Designing a nanobody against a PTS sugar transporter subunit IIA

The target is subunit IIA of a phosphotransferase system (PTS) sugar transporter from Thermophilibacter mediterraneus, possibly a single domain of it.

Target sequence: MVKTIVEPHDHAGAQLVVDEPVEKDELLRRMCDQLVREGVADEGFLASTLERERVADTSLNEVFAIPHTMRPDARRTMVSAAILKRPVRWSERCDTVQIVFLLAVRPGDRVEMEHLYDLLVRIVEDHHLQQELIGVASYAQFLEVLSGAV

The site is formed mainly by helices and loops, and mixes hydrophobic side chains with charged ones. The binder is a 126-residue nanobody that meets it with its three variable loops, CDR1, CDR2 and CDR3.

Starting nanobody: EVQLQASGGGLVQAGGSLRLSCAASGRFLSLYIVAWFRQAPGKEREFVTAILVANGNTSYTDSVKGRFTISRDNAKNTVYLEMNSLKPEDTAVYYCATGKLSLNLNDIEPSEMDYWGQGTQVTVSS

Predicted structure:
């Protein structure tokens, strides 16, 4: 279940970890562009994601953010994940984000949304899990950490 | 299950202020929202404002921006709605509700809410 809904931010290269300095908007551009290239999202996904951040930033706590579009508009429901080794300023309220789950949501996808919601709750409420996720070196290790938490 | 109790309604003259409270019987989950809706006579229940419990982010319908403020007191498991510069068109029964995180706080439908409080009447006279 976890490995069918959460994918690395660079799917083709199986790259989850971002080691270089990056700013929020550039990270979101890279992640959204990848979803467009993979056929998960249409042109305009980035603009909608940035507009959503402007309305109310999507950091859930000090390290975890869940960027998404203004409304469900993806062809399938999935999470594009990045682990940032260098904390990123997400908003006036949070400058320490290291776990980024870009949410792609298919309109009307209630079952997958329930699974996604359950995953998000588990992560946001478990500080130890958050620290383990930040420490991963690969997508394989990321999946091991998430599977062990379930 | 969460039981919600909305209170603080009343009669106020235009330009006045009221503070509504939404008290929960238990602790709100971090990925729940608490929202206020209102229903004027003969109208459908409409979204007014919401707050995400986890980070305190808020959303407001356009007609109340700058006049209404939603806030939370996690220690009391209570959400507040400060209503200032009230207008006769704000007259309605106000309901608080809570439900799982809405990915778009500006586009929250009543059907997305899991639990509803009883309404409290707000009447704004000319």
């Amino acid at each position: 279940m976890v490995k069918t809904i959460v994918e690395p931010h660079d799917h083709a290269g199986a790259q989850l970890v971002v080691d270089e300095p990056v700013e929020k908007d550039e990270l979101l551009r890279r992640m959204c562009d990848q979803l467009v290239r993979e056929g998960v999202a249409d042109e305009g996904f980035l603009a909608s994601t940035l507009e959503r951040e402007r309305v109310a930033d999507t950091s859930l706590n000090e390290v975890f953010a869940i960027p998404h579009t203004m409304r469900p508009d993806a062809r399938r429901t999935m999470v594009s994940a990045a682990i940032l080794k260098r904390p990123v300023r997400w908003s006036e309220r949070c400058d320490t984000v290291q776990i980024v789950f870009l949410l792609a949501v298919r309109p009307g996808d209630r079952v997958e949304m329930e699974h996604l919601y359950d995953l998000l709750v588990r992560i946001v409420e478990d500080h130890h899990l958050q620290q383990e996720l930040i420490g991963v070196a690969s997508y394989a290790q990321f999946l091991e950490v998430l599977s062990g938490a379930v | 299950e969460v039981q919600l109790q909305a209170s603080g309604g009343g009669l106020v003259q235009a330009g006045g202020s009221l503070r509504l409270s939404c008290a929960a019987s238990g602790r709100f989950l971090s990925l729940y929202i608490v929202a206020w809706f209102r229903q004027a006579p003969g109208k459908e229940r409409e979204f007014v404002t919401a707050i995400l419990v986890a980070n305190g982010n808020t959303s407001y319908t356009d007609s109340v921006k700058g006049r209404f403020t939603i806030s939370r007191d996690n220690a009391k498991n209570t959400v507040y709605l400060e209503m200032n510069s009230l207008k006769p068109e704000d007259t309605a029964v106000y309901y608080c509700a809570t439900g799982k995180l809405s990915l778009n706080l500006n586009d929250i439908e009543p059907s997305e809410m899991d639990y509803w409080g009883q309404g409290t009447q707000v009447t704004v006279s000319s």

Residues are numbered sequentially along each chain, not by an antibody scheme. All structures here are computed, and the effect of each swap is inferred from how a model rates the interface, not from experiment.

At the start, the binder's Leu31 lies among the target's Leu60, Tyr117, Leu120, Val121 and Val124, while its Ser30 hydrogen-bonds to the target's Glu125. CDR2 meets the target loops holding Asp57, Ser59 and Arg93, and CDR3 reaches the target's His68 and Glu114. Every swap is made in the nanobody and compared with the reference, the best design so far.

What does proline in place of Asn104, in CDR3, do?

Prediction: It is expected to reduce affinity. Asn104 only grazes the target's Met70 and Arg71. Proline rests against Met70, but the binder's Leu103 loses the target's Met113, and its Asn55 loses the target's Arg93. The rigid ring may shift the loop unfavorably. The starting design remains the reference.

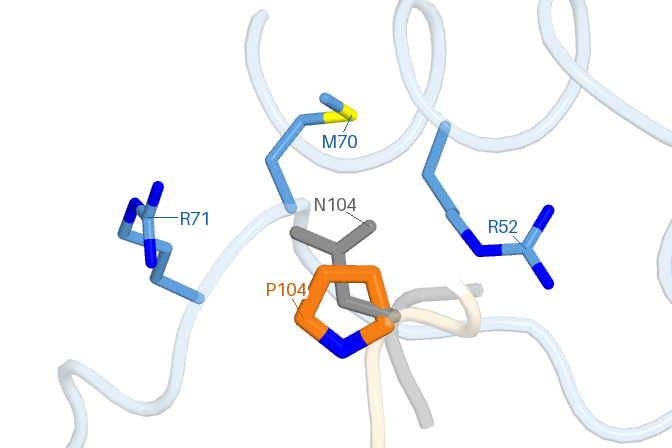
Proline in place of Asn104 near the target's Arg52, Met70 and Arg71, with the old side chain gray, the new one orange and target residues blue. Here and below, any dashes link polar atoms that lie close in one sampled model; only those that persist from model to model count as bonds in the text.

What about glutamate in place of Asn104?

Prediction: Affinity is expected to stay about the same. The longer side chain lies along the target's Arg71 and Pro72 but forms no salt bridge, and the added contact brings no evident gain. Asparagine stays.

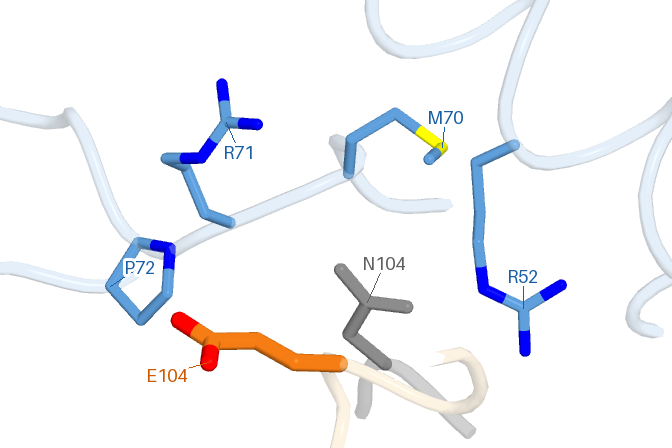
Glutamate in place of Asn104, with the target's Arg52, Met70, Arg71 and Pro72.

How does proline in place of Leu105, also in CDR3, fare?

Prediction: The swap is predicted to stabilize the complex. Leucine has no steady contact, whereas proline sits against the target's helical Arg52 and Val55. The binder's Arg27 also gains a salt bridge to the target's Glu125. Proline restricts the backbone, so it may hold the loop in a fitting shape while supplying a compact nonpolar surface. This variant becomes the reference.

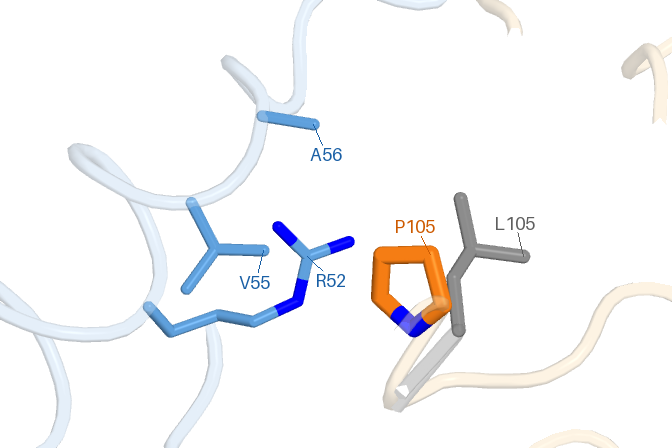
Proline in place of Leu105, with the target's Arg52, Val55 and Ala56.

What follows from arginine in place of Leu29, in CDR1?

Prediction: The variant is about as likely to bind, by the model. Neither side chain keeps a steady hold on the target, which may explain the tolerance. The binder's Arg27 loses its salt bridge at no apparent cost. The swap is not kept.

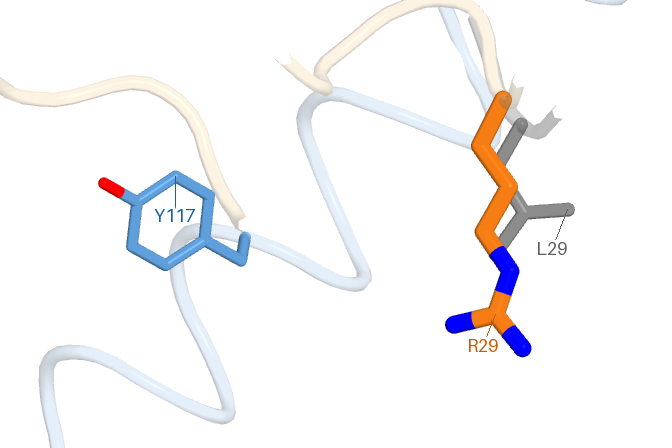
Arginine in place of Leu29, with the target's Tyr117.

What happens with proline in place of Lys100, in CDR3?

Prediction: This is predicted to destabilize the complex. Lysine lies against the target's Tyr117 and forms a salt bridge with its Glu114. Proline keeps the tyrosine contact but has no charge to offer. The lost pairing is a plausible cause, though backbone strain could contribute. Lysine stays.

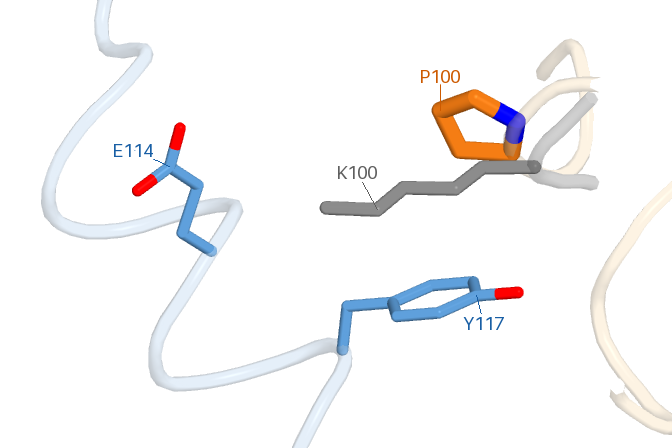
Proline in place of Lys100, with the target's Glu114 and Tyr117.

How does the design respond to phenylalanine in place of Arg27, in CDR1?

Prediction: It is much less likely to bind, by the model, which cannot place it on the target with confidence. Phenylalanine cannot reproduce arginine's salt bridge to the target's Glu125. Yet that bridge has already disappeared once without harm, so the contacts do not explain so large a drop. Arginine stays.

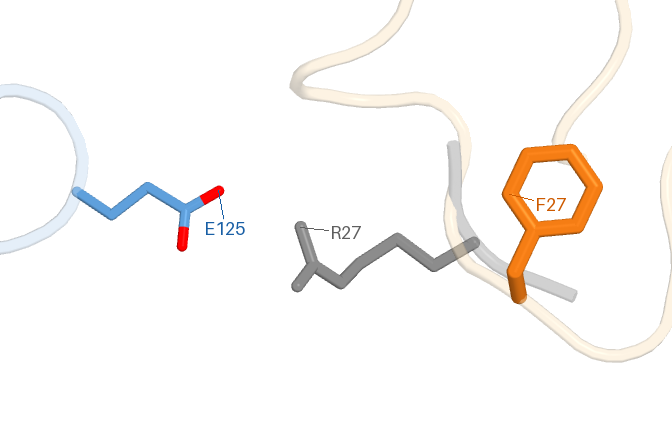
Phenylalanine in place of Arg27, laid onto the reference's pose, with the target's Glu125.

What is the effect of proline in place of Asn55, in CDR2?

Prediction: Affinity is expected to fall. Asparagine hydrogen-bonds to the backbone of the target's Ser59 and touches its Leu60. Proline contacts the target's Leu60 and Arg93 but cannot donate a hydrogen bond, which probably matters here. The binder's Arg27 bridge also goes. The reference is unchanged.

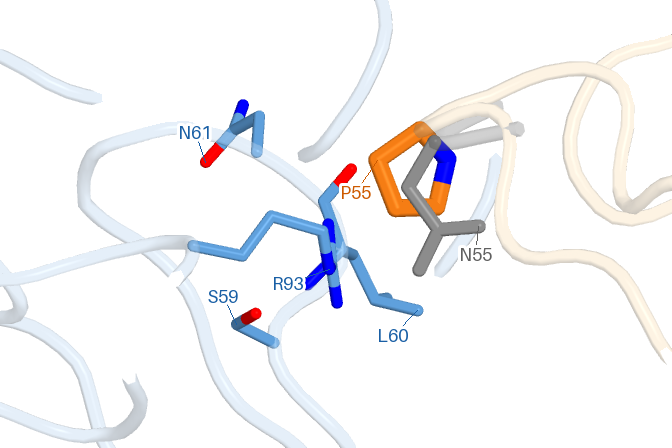
Proline in place of Asn55, with the target's Ser59, Leu60, Asn61 and Arg93.

What does asparagine in place of Tyr32, in CDR1, bring?

Prediction: It is expected to enhance affinity. The binder's tyrosine simply leans on the target's Tyr117, while the smaller asparagine hydrogen-bonds to it. A directed polar contact seems to suit this spot better than a second aromatic ring. This variant, carrying Asn32 and Pro105, becomes the reference.

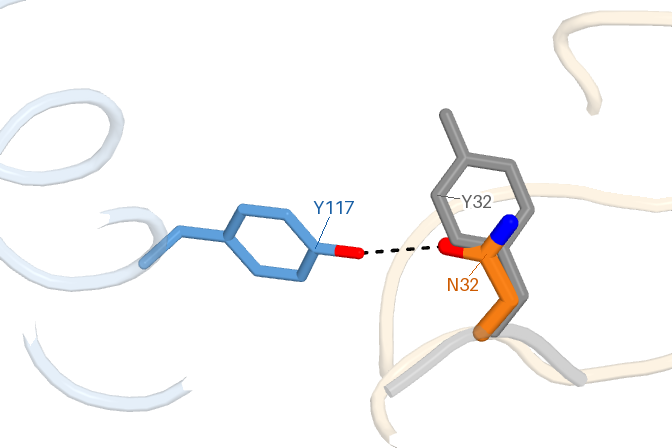
Asparagine in place of Tyr32, with the target's Tyr117.

With Asn32 present, how does arginine in place of Leu29 behave?

Prediction: The predicted stability of the complex hardly changes. Leucine now brushes the target's Tyr117 and Glu125, and arginine brushes only Tyr117. Once more the binder's Arg27 loses its bridge without evident penalty. Leucine stays.

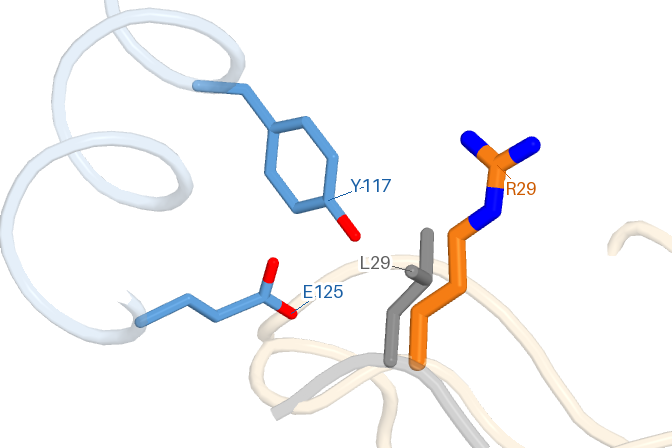
Arginine in place of Leu29, with the target's Tyr117 and Glu125.

What about lysine in place of Arg27?

Prediction: The model finds binding about equally likely. Lysine keeps the positive charge but makes no steady contact, so the bridge to the target's Glu125 vanishes, while the binder's Asn104 settles against the target's Met70. Since lysine is tolerated and phenylalanine is not, a flexible, charged side chain may matter more than the bridge itself. Arginine is retained.

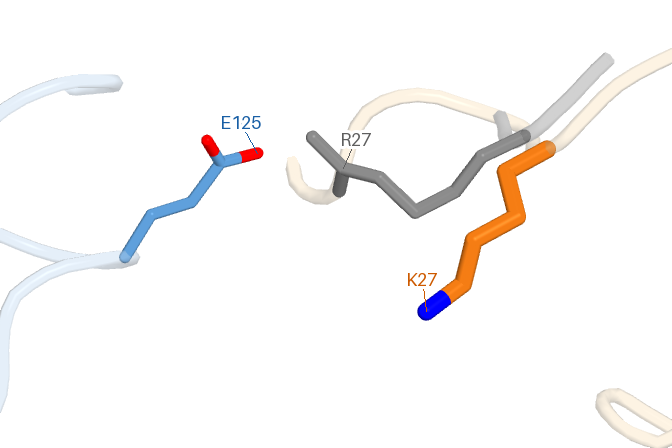
Lysine in place of Arg27, with the target's Glu125.

How does isoleucine in place of Leu29 compare?

Prediction: Affinity is expected to be essentially unchanged. Isoleucine reaches the target's Val121, where leucine only skims its Tyr117 and Glu125. Taken with the arginine variants, this suggests a forgiving position at the rim of the interface. The reference stands.

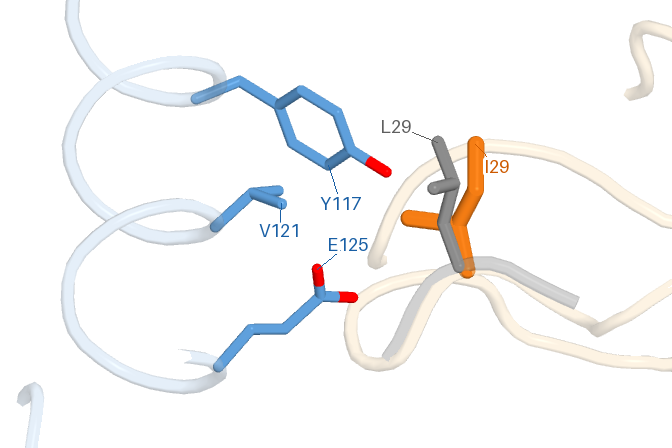
Isoleucine in place of Leu29, with the target's Tyr117, Val121 and Glu125.

What comes of tyrosine in place of Ala54, in CDR2?

Prediction: The swap is predicted to destabilize the complex severely. Alanine scarcely meets the target's Leu60, while tyrosine presses on its Leu60, Asn61 and Val124. However, the binder's Asn55 loses both its hydrogen bond to the target's Ser59 and its contact with Leu60, and the binder's Arg27 bridge breaks. The large ring appears to displace its neighbor. Alanine stays.

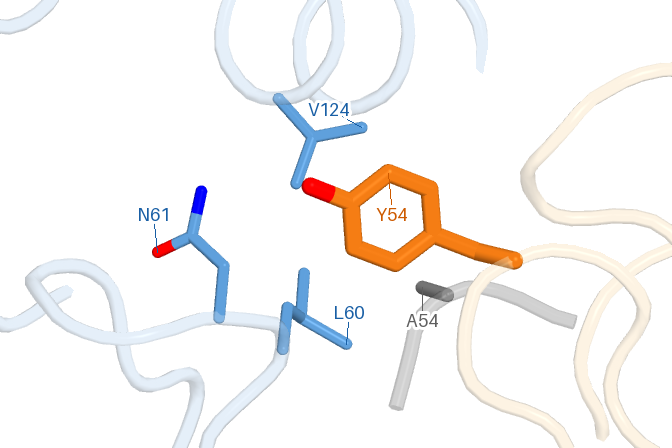
Tyrosine in place of Ala54, with the target's Leu60, Asn61 and Val124.

What does aspartate in place of Asn104 do?

Prediction: The variant is less likely to bind, by the model. Asparagine in this reference lightly touches the target's Arg52 and Met70, and aspartate just as lightly touches its Met70 and Arg71. These faint contacts do not explain the decline, nor does charge alone, since glutamate is tolerated in the starting design. The swap is dropped.

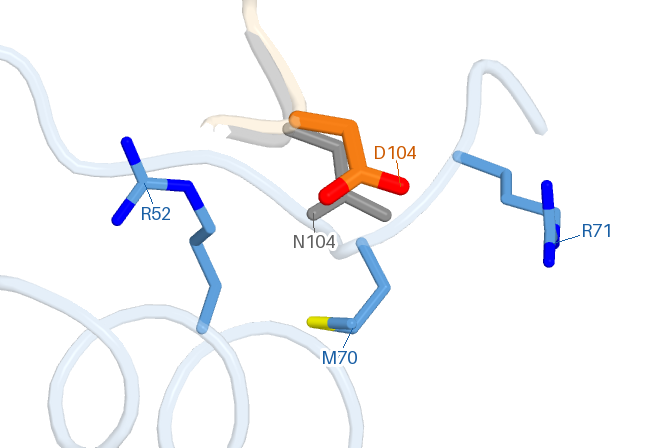
Aspartate in place of Asn104, with the target's Arg52, Met70 and Arg71.

And aspartate in place of Asn55?

Prediction: This is expected to reduce affinity sharply. Aspartate keeps the contacts with the target's Leu60 and Arg93 and even adds a salt bridge to Arg93. Like proline, though, it lacks a side-chain donor and loses the hydrogen bond to the target's Ser59 backbone. An acid near that backbone and the target's Asp57 may carry a further cost, which would fit the steeper fall. Asparagine stays.

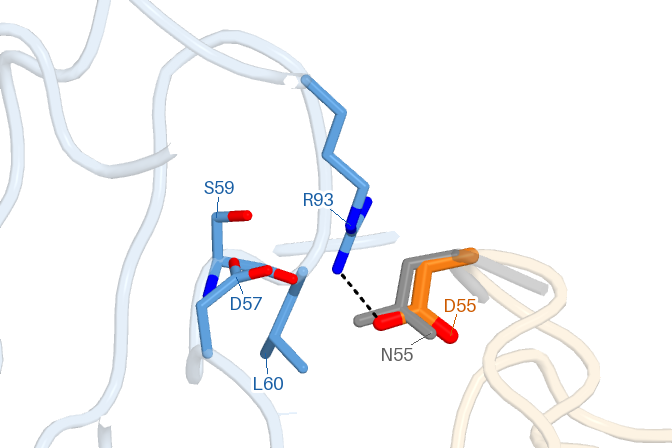
Aspartate in place of Asn55, with the target's Asp57, Ser59, Leu60 and Arg93.

How does threonine in place of the binder's Leu103, in CDR3, turn out?

Prediction: It is predicted to destabilize the complex. In the reference, leucine rests on the target's His68, and its backbone hydrogen-bonds to the target's Arg52 and His68. Threonine preserves all this and adds a hydrogen bond to the target's Met70 backbone. No lost contact accounts for the result, though the shorter side chain may fill the space less well. Leucine stays.

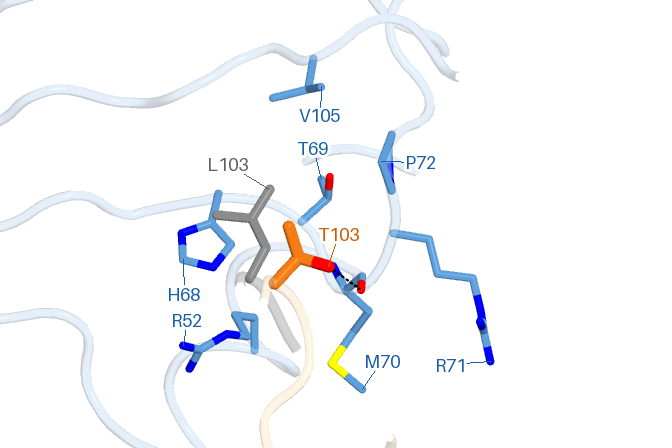
Threonine in place of the binder's Leu103, with the target's Arg52, His68, Met70 and neighboring residues.

What about histidine in place of that same Leu103?

Prediction: Little change in affinity is expected. Histidine keeps the backbone hydrogen bond to the target's Arg52 and loses the one to His68, but spreads across the target's His68, Met70, Arg71, Pro72 and Val105. The binder's Asn104 also gains contact with Met70. The broader coverage may offset the missing bond. The reference is kept.

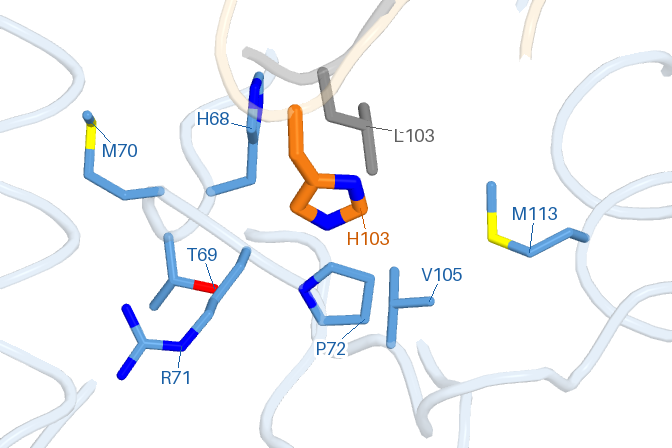
Histidine in place of the binder's Leu103, with the target's His68, Met70, Arg71, Pro72 and Val105.

What results from tryptophan in place of Leu31, in CDR1?

Prediction: Binding is far less likely, by the model, and no reliable arrangement of the complex emerges. Leucine nestles among the target's Leu60, Tyr117, Leu120, Val121 and Val124. Tryptophan is also hydrophobic, but is probably too large for this pocket. Leucine stays.

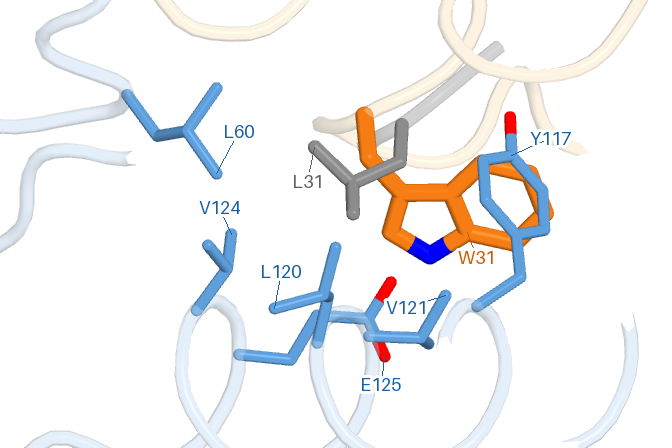
Tryptophan in place of Leu31, with the target's Leu60, Tyr117, Leu120, Val121 and Val124.

What is the effect of aspartate in place of the binder's Leu103?

Prediction: It is expected to reduce affinity greatly. Aspartate keeps the backbone hydrogen bond to the target's Arg52 but loses both the bond to His68 and the close fit against it. The binder's Lys100 also loses its salt bridge to the target's Glu114, although its Asn32 gains a backbone hydrogen bond to the target's Tyr117. A short, charged side chain seems ill suited to this partly nonpolar surface. The swap is not kept.

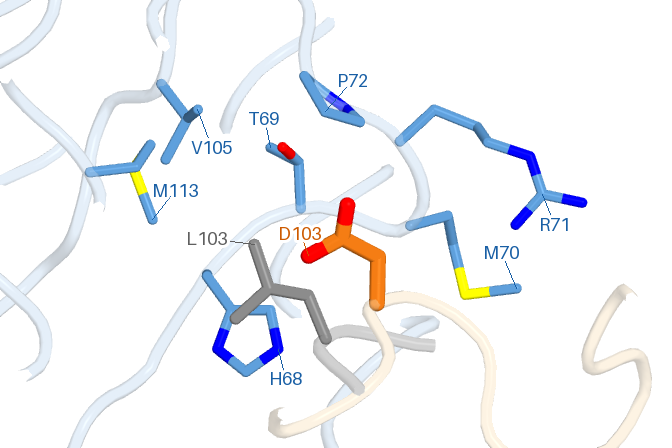
Aspartate in place of the binder's Leu103, with the target's His68, Met70, Val105 and Met113.

The best design overall carries asparagine in place of Tyr32 and proline in place of Leu105. By the model, it is much more likely to bind than the starting nanobody, though its predicted interface is only moderately confident.

Final nanobody: EVQLQASGGGLVQAGGSLRLSCAASGRFLSLNIVAWFRQAPGKEREFVTAILVANGNTSYTDSVKGRFTISRDNAKNTVYLEMNSLKPEDTAVYYCATGKLSLNPNDIEPSEMDYWGQGTQVTVSS

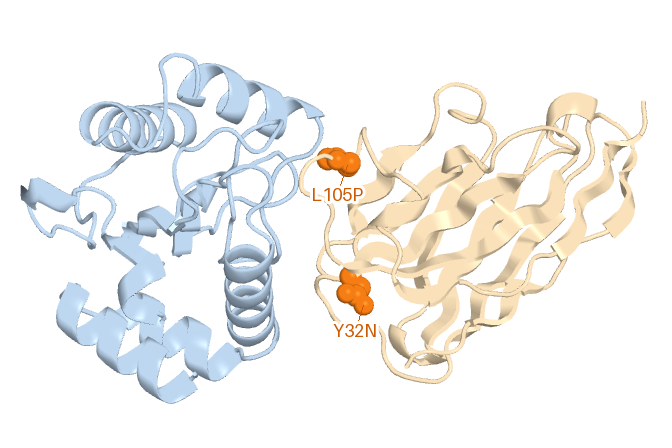
The whole final complex, with the target pale blue, the binder pale orange and the side chains that differ from the start as orange spheres.

What does this target want from a binder? In CDR1, the predictions favor leucine at position 31 for the pocket around the target's Leu60, Leu120 and Val124, and a small hydrogen-bonding residue at 32 for the target's Tyr117. Position 27 accepts arginine or lysine, and 29 is permissive. In CDR2 they favor a small residue at 54 and a neutral hydrogen-bond donor at 55 for the target's Ser59 backbone. The binder's Ser30 and Asn57 also make hydrogen bonds, but no variant tests them.

In CDR3, the predictions favor a positive charge at 100 facing the target's Glu114, a fairly large uncharged side chain at 103 against the target's His68, and proline at 105 beside the target's Arg52 and Val55. They disfavor large aromatics at 27, 31 and 54, proline at 55, 100 and 104, aspartate at 55, 103 and 104, and threonine at 103. Above all, they favor preserving the existing fit and the backbone hydrogen bond from position 55 over adding contacts at their expense.